# Chemistry of a nanobody paratope on a Citricoccus SIP domain-containing protein

## The site and the starting binder

This site asks a binder to do two jobs at once. Its middle is greasy: the target's F7, F9, L18, I22, L97, M98 and W99 offer little except hydrophobic surface. Its rim is polar or exposed, with R21, T25, H123, H125, the loop residues M1, L26 and P27, and strand backbone around L124 that can still form H-bonds. A binder has to bury enough nonpolar surface in the middle without leaving polar groups stranded at the edge.

The target is a SIP domain-containing protein from Citricoccus. Target sequence: MSGASHFLFVGDHRDVELIARILATLPDTSYGQVFIEVPSDQCIVPIAAPQGMTVHWLLNSPQDAPAAPGDRALQALNAWAVEWMADHLTGHDLPYLMWVGCHGNLGVSERCRDLSAVNGELHLHHPHFH

The binder is a nanobody, numbered here sequentially along the chain rather than by an antibody scheme. Starting sequence: QVQLQQSGGGLVQAGGSLRLSCAASGRTDDVFVAGWFRQAPGKEREFVGGILLYFGYTTYADSVRGRFTISRDDAKATVYLQMNSLKPEDTAVYYCATSSRVDLSTSEEDYEIWGQGTQVTVSS

Folding the sequences together gives this model.
């Protein structure tokens, strides 16, 4: 794969190690966003990534249920989709490469399913559908 | 270390279909790309197609585009090559290969681990 590609990563604290490994292997021309939800700022770690990739750490609210992380990640996914995909959700040839973790969060899984159902050309991988 | 086991080859009539499998074992969490190559008798090994495993992005050589499809089964750590509308010129030994870089290369030297090869013979 040559040329620049737009990547999106969405995960929680359990996904950090895998996301970091993938980021370390990306071409230097890669750009995009990484959203990682963590239960505290003590979980924030340095992540090596191409210069065009921006890492956003999302802290849980005290009101969040700790057994079902991913609600902040879902909010970030929704906001990202509004910014980058709103005009393209029904189109073909979307230029995004997306990986979405957050195992066990039903809202995240439903959102990934909805995005994939609206656009069959979307390159989105969510390994833990329900 | 990753090991690749191929299956699914054989003899098929022109116009037929065949599905090749490439099952990975060992430590597969660093495998980010899978590619398919083929080598016909007396010819150089050539790229057929490949997949970015964590994104599902696929690409194909022009000679097979629209006829061959790559897919994966993450639970089985297996990559498939579905070959439709087969022609006698598709006769070759097919190889799967993997890479630990997120870069879909068509050059065989960029692939680190190789399967044993699967014979596909398409009769006219």
């Amino acid at each position: 794969m040559s040329g620049a590609s737009h990547f999106l990563f969405v995960g929680d604290h359990r996904d950090v190690e895998l996301i970091a490994r993938i980021l370390a292997t990306l071409p230097d021309t890669s750009y995009g966003q990484v959203f990682i939800e963590v239960p505290s700022d003590q979980c924030i770690v340095p992540i090596a990534a191409p210069q065009g990739m921006t890492v956003h750490w999302l802290l849980n609210s005290p009101q969040d249920a700790p057994a079902a992380p991913g609600d902040r990640a879902l909010q970030a996914l929704n906001a990202w989709a509004v910014e980058w995909m709103a005009d393209h959700l029904t189109g073909h040839d979307l230029p995004y490469l997306m990986w979405v973790g957050c195992h066990g969060n039903l809202g995240v899984s439903e959102r990934c399913r909805d995005l994939s159902a609206v656009n069959g050309e979307l390159h989105l991988h969510h390994p833990h559908f329900h | 270390q990753v090991q690749l086991q191929q299956s699914g080859g054989g003899l098929v009539q022109a116009g037929g279909s065949l599905r090749l499998s490439c099952a990975a074992s060992g430590r597969t969490d660093d495998v980010f790309v899978a590619g398919w190559f083929r080598q016909a008798p007396g010819k150089e090994r050539e790229f057929v197609g490949g997949i970015l495993l964590y994104f599902g992005y696929t690409t194909y050589a022009d000679s097979v585009r629209g006829r061959f499809t790559i897919s994966r089964d993450d639970a089985k750590a297996t990559v498939y090559l579905q070959m439709n509308s087969l022609k006698p010129e598709d006769t070759a030994v097919y190889y799967c290969a993997t890479s630990s870089r997120v870069d879909l290369s068509t050059s065989e030297e960029d692939y680190e681990i190789w399967g044993q090869g699967t014979q596909v013979t398409v009769s006219s």

In the starting model, the binder's CDR2 covers the greasy middle with Y54, F55 and Y57, while L52 sits by the target's M1. In CDR1, D29 and D30 form salt bridges with R21, and F32 lies against I22 and T25. In CDR3, V102 and L104 pair through their backbones with T25 and M1. The structures and the binding changes alike are computed, the latter by a model that scores predicted interfaces, and nothing here was measured.

Each round tested one or two substitutions on the baseline, meaning the best design so far.

## CDR2 and CDR3 at the rim

Round 1 tried L52D in CDR2. The substitution is predicted to be severely damaging, so the starting design remained the baseline. L52 had rested its nonpolar side chain on the target's M1. With D52 the model gave no dependable placement, so there are no new contacts to read. A likely reason is that a charged carboxylate is a poor replacement for a greasy side chain beside methionine.

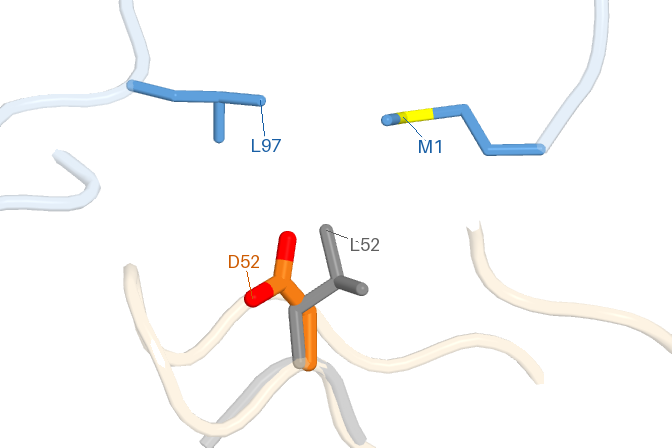
L52D in CDR2, with the old side chain in gray, the new one in orange and the target's M1 and L97 in blue; the variant is laid onto the earlier design's pose. Only one of the repeated predictions is pictured each time, with dashes for its possible hydrogen bonds; some don't hold up in repeat predictions, and the text doesn't count them.

Round 2 tried V102S in CDR3. It is favored by the calculation, and S102 joined the baseline. V102 had paired with the target's T25 through its backbone and touched T25 and L26. S102 kept all of that and added an H-bond to T25. The gain probably reflects a small hydroxyl side chain suiting a polar threonine better than a purely nonpolar one does. Elsewhere, the backbone of the binder's D29 gained an H-bond to R21.

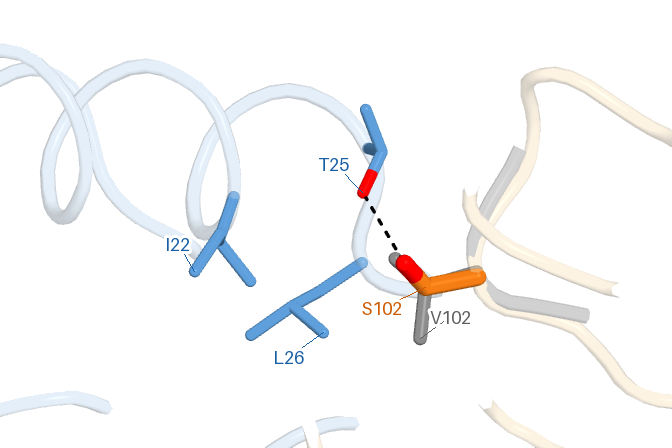
V102S in CDR3, shown with the target's I22, T25 and L26.

Round 3 tried G56N in CDR2. Predicted binding is improved, and N56 was carried forward. G56 had no side chain to offer and only grazed the target's H123. The N56 side chain formed an H-bond to the backbone of L124 and lay against H125. Plausibly, the amide supplied a polar partner for strand backbone that glycine had left unused.

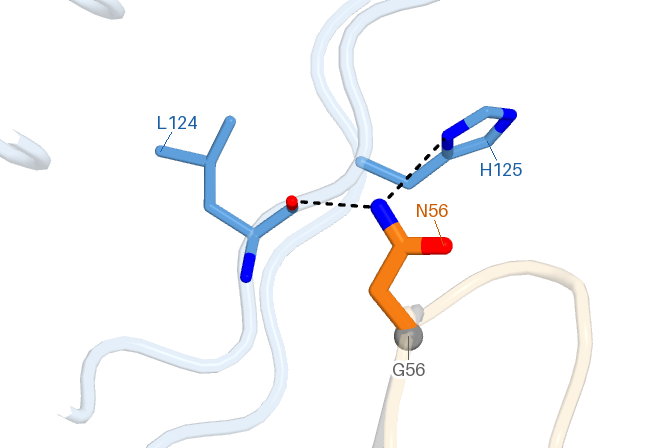
G56N in CDR2, shown with the target's L124 and H125.

## The aromatic side chains of CDR2 and CDR1

Round 4 tried Y54I in CDR2. Predicted binding is essentially unchanged, so the baseline kept Y54. The tyrosine had covered the target's L18, I22 and W99, whereas I54 held on to I22 alone. Other contacts shifted too: L52 settled on M1 and R72 reached H125, while S102 lost its backbone pairing with T25 and N56 its packing on H125. These gains and losses may roughly offset each other, though the contacts can't prove it.

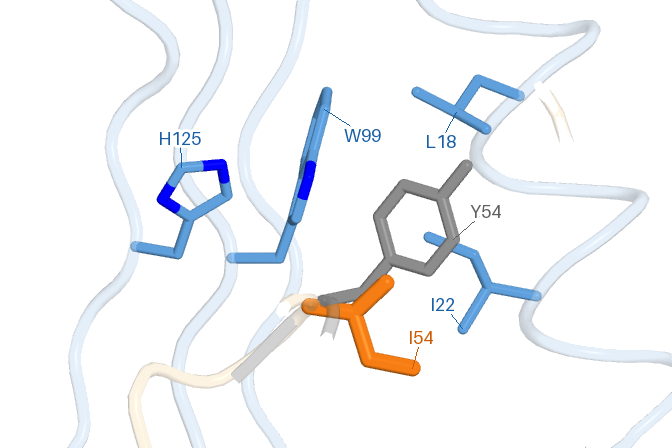
Y54I in CDR2, shown with the target's L18, I22, W99 and H125.

Round 5 tried Y57L in CDR2. This one is disfavored by the calculation, and Y57 stayed. Both side chains touched the same two target residues, L97 and H123, so the contact list explains little by itself. Leucine is smaller and lacks both the aromatic ring and the hydroxyl, which may make for a poorer fit beside a histidine. N56 also lost its packing on H125.

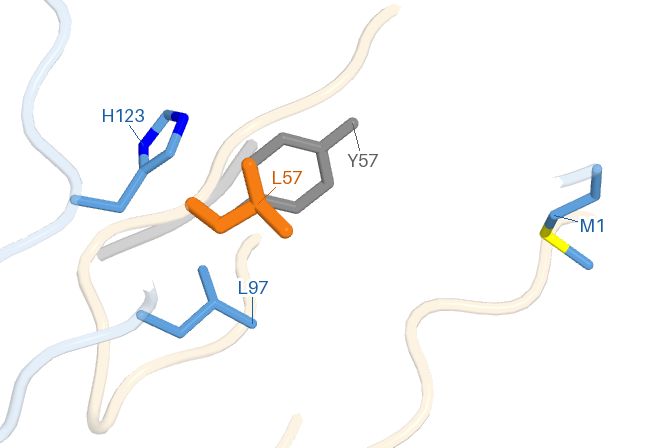
Y57L in CDR2, shown with the target's M1, L97 and H123.

Round 6 tried F55L in CDR2. The predicted effect is strongly negative, and the baseline kept F55. The phenylalanine had touched six target residues: F7, F9, I22, L97, M98 and W99. L55 kept only F7 and L97. Leucine is still hydrophobic, so the loss most likely comes from giving up the size and flat aromatic face of phenylalanine. Nearby, Y54 lost W99 and N56 lost its H-bond to the L124 backbone.

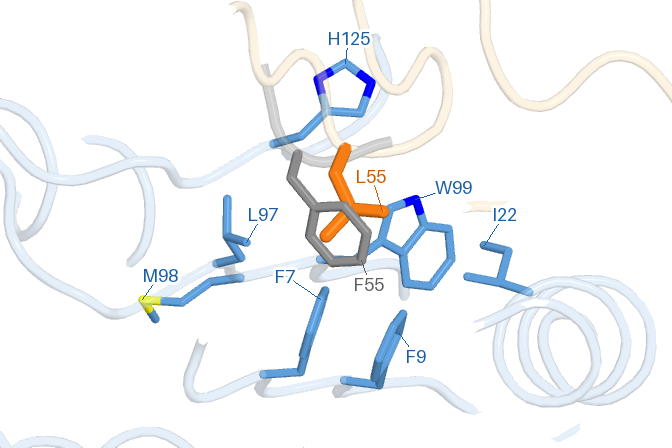
F55L in CDR2, shown with the target's F7, F9, I22, L97, M98, W99 and H125.

Round 7 paired Y54I in CDR2 with S102F in CDR3. Together they are predicted to diminish binding greatly, and neither was kept. I54 touched I22 and W99. F102 gained nonpolar contacts with F7 and I22 and kept its backbone pairing with T25, but the serine side chain's H-bond to T25 was gone. F55 also lost I22, F32 lost T25, and N56 lost its H-bond to L124. Since Y54I alone made no difference on this same baseline, suspicion falls on S102F or on the combination, but S102F was not tested alone. A bulky ring may have crowded its neighbors.

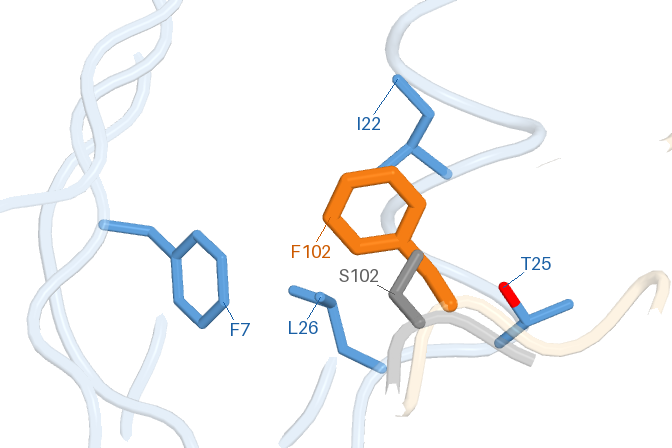
S102F in CDR3, shown with the target's F7, I22, T25 and L26.

Round 8 tried F32L in CDR1. It is predicted to be highly damaging, and F32 was retained. The phenylalanine had lain against R21, I22 and T25 of the target, while L32 reached only T25. As at position 55, the shortfall is probably one of size and aromatic surface, because leucine keeps the hydrophobic character.

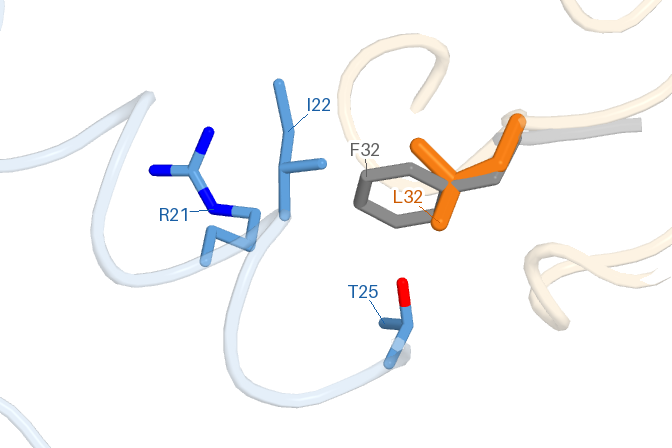
F32L in CDR1, shown with the target's R21, I22 and T25.

## Position 52 and the CDR3 loop

Round 9 returned to L52D, now on a baseline carrying S102 and N56. Predicted binding is again sharply reduced, and L52 stayed. In this model L52 made only a glancing contact with the target's L97, and D52 again had no reliable placement. The size of the drop is therefore not explained by lost contacts, although putting a charge near nonpolar residues remains a reasonable suspect.

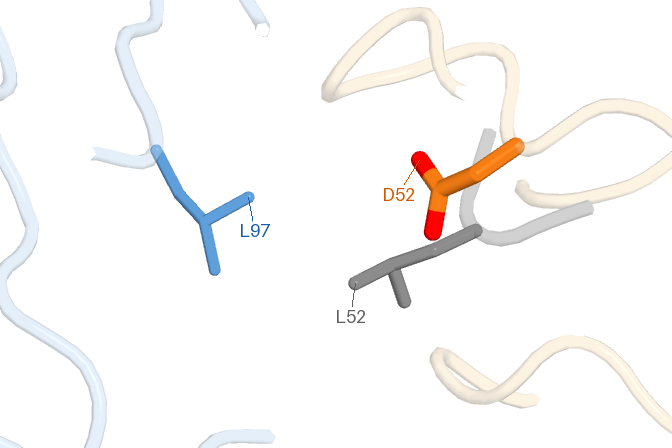
L52D in CDR2 on the updated baseline, shown with the target's L97.

Round 10 paired D103Q with E108P, both in CDR3. The pair is predicted to be advantageous, and both substitutions entered the baseline. The contacts don't show why. D103 had touched the target's P27, Q103 had no lasting contact, and position 108 had none before or after. Elsewhere F55 gained L26, while S102 lost L26 and the D29 backbone lost its H-bond to R21. Both changes remove a negative charge, but the round can't say which one helped.

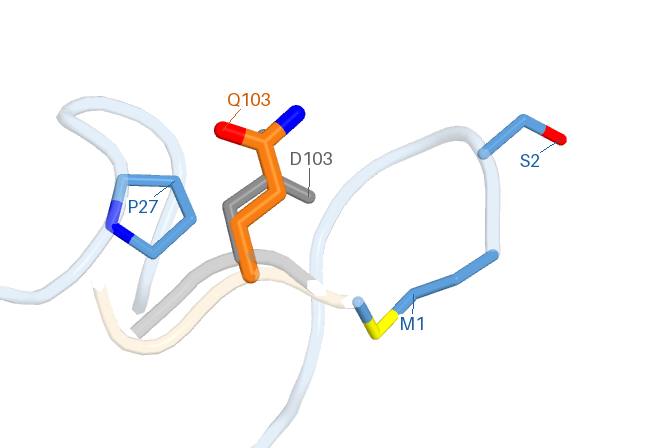
D103Q in CDR3, shown with the target's M1, S2 and P27.

## Positions 56 and 52 in CDR2

Round 11 tried N56Q. The calculation disfavors it heavily, and N56 remained. Glutamine carries the same amide on a side chain one carbon longer. Q56 still lay against the target's L124 and H125, and its backbone formed an H-bond to H123, but the side chain's H-bond to the L124 backbone was lost. F55 lost its own backbone pairing with L124 as well. The extra length probably places the amide poorly.

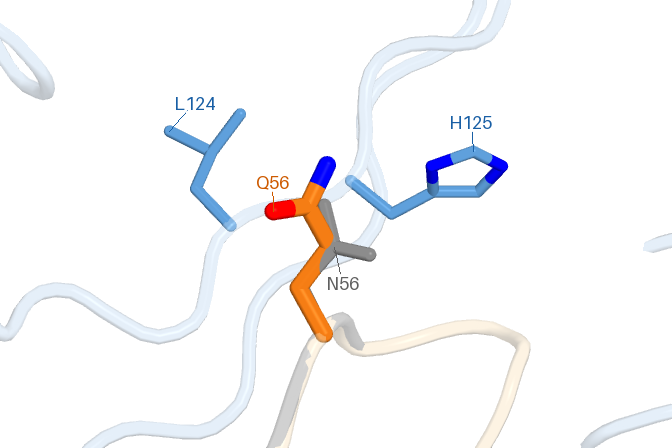
N56Q in CDR2, shown with the target's L124 and H125.

Round 12 tried N56G, restoring the original glycine on the newer baseline. Predicted binding is reduced, though less drastically than with glutamine, and N56 stayed. G56 lost the side-chain H-bond to the L124 backbone and the packing on L124 and H125, keeping only a faint touch on H123. F55 again lost its backbone pairing with L124, while the D29 backbone regained R21 and Q103 regained P27. The result agrees with round 3: a side-chain amide of the right length appears useful here.

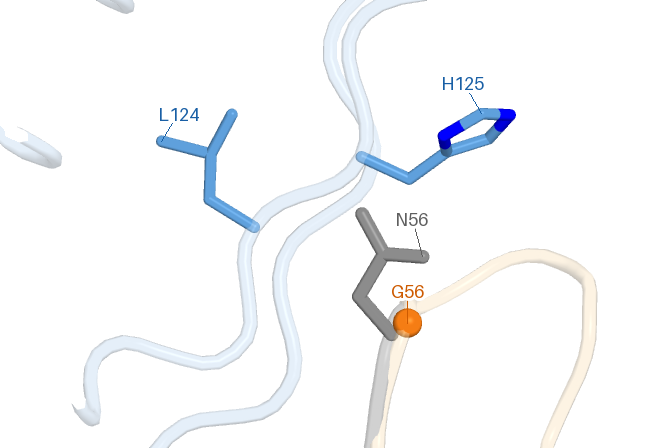
N56G in CDR2, shown with the target's L124 and H125.

Round 13 tried L52V. A large loss is predicted, and L52 was kept. Leucine had packed against the target's M1, and the shorter valine had no stable contact. Thus even a nonpolar replacement failed in the model, which suggests that reach matters as well as polarity. There was disturbance beyond the site too: F32 lost I22, N56 lost L124, and S102 lost its backbone pairing with T25.

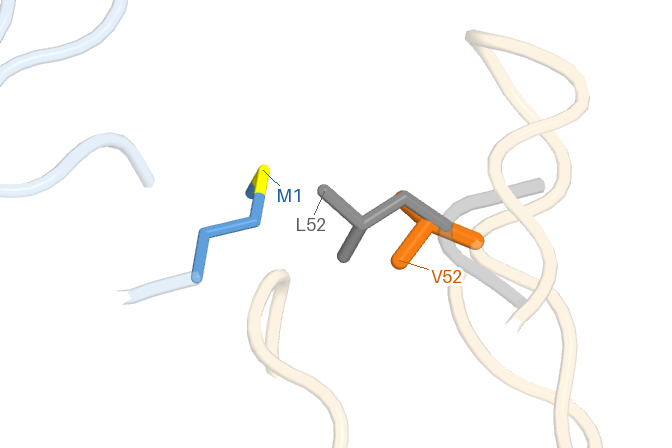
L52V in CDR2, shown with the target's M1.

## CDR1 and its CDR2 neighbors

Round 14 tried V33A in CDR1. It is predicted to boost binding, and A33 joined the baseline. Neither side chain touched the target, so any benefit must be indirect. The D29 backbone regained its H-bond to R21 and Q103 regained P27, while N56 lost its packing on L124 and H125. That mixed exchange doesn't settle the cause.

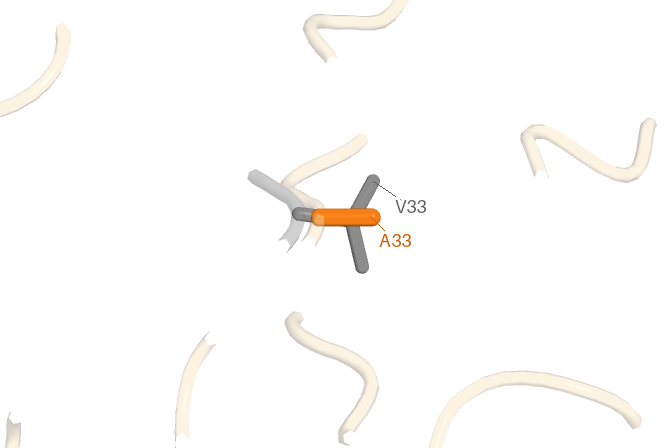
V33A in CDR1, where no target residue is close enough to be drawn.

Round 15 tried F55V in CDR2. The predicted effect is strongly negative, so F55 stayed. The phenylalanine had touched F7, F9, I22, L26, L97, M98 and W99 and paired through its backbone with L124. V55 kept only L97 and M98. As with leucine in round 6, a smaller aliphatic side chain seems unable to cover this broad greasy surface.

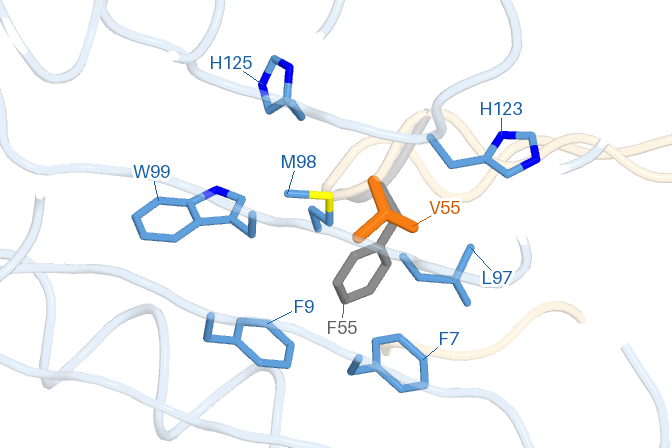
F55V in CDR2, shown with the target's F7, F9, L97, M98, W99, H123 and H125.

Round 16 paired F32I in CDR1 with Y57D in CDR2. Predicted binding is much reduced, and both original residues were retained. F32 had touched I22 and T25, and Y57 had touched L97 and H123; neither replacement had a trustworthy placement. Losing an aromatic ring at each position, with a charge added near L97, is a plausible cause, but the two effects can't be separated.

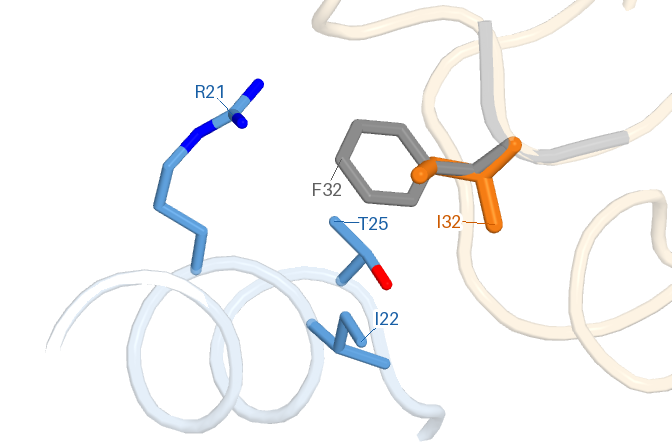
F32I in CDR1, laid onto the earlier design's pose and shown with the target's R21, I22 and T25.

## The finished design

The best design carries V33A, G56N, V102S, D103Q and E108P, and its predicted binding is far better than that of the start. Final sequence: QVQLQQSGGGLVQAGGSLRLSCAASGRTDDVFAAGWFRQAPGKEREFVGGILLYFNYTTYADSVRGRFTISRDDAKATVYLQMNSLKPEDTAVYYCATSSRSQLSTSPEDYEIWGQGTQVTVSS

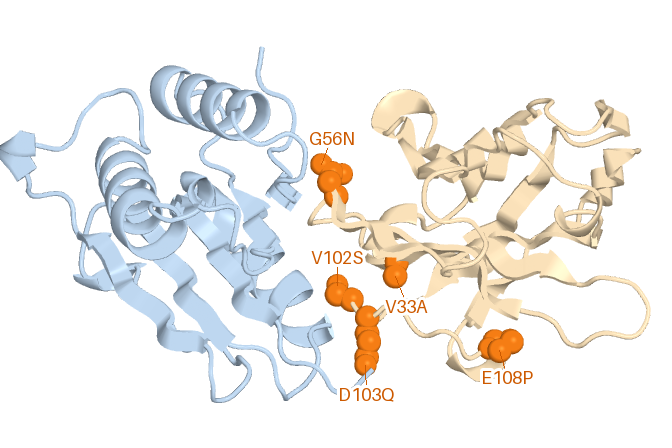
The whole final complex, with the target in pale blue, the binder in pale orange and the side chains that differ from the start as orange spheres.

## What this target wants from a binder

The predictions favor a large aromatic anchor in the greasy middle. F55 carries most of that contact, and both leucine and valine were much worse there. F32 also appears to need its ring against I22 and T25: leucine was much worse, and isoleucine failed alongside a second change. Y57 is preferred over leucine beside L97 and H123, while aspartate there was tried only in a losing pair. Y54 is more forgiving, since isoleucine alone scored about the same.

At the rim, the predictions favor small, well-matched polar groups. Serine at 102 suits T25, and phenylalanine is a doubtful choice, though it was tested only with Y54I. Asparagine at 56 can reach the L124 backbone; glycine gives that up, and glutamine was worse still. Position 52 calls for leucine, since aspartate and valine both fared badly, even though its modelled contacts were modest.

D29 and D30 face R21 with complementary charge, which makes sense to keep, although neither was tested. The gains from V33A and from D103Q with E108P are worth keeping as predictions, but their contacts offer no firm rule. Above all, avoid trimming the central aromatics or placing a charge at position 52.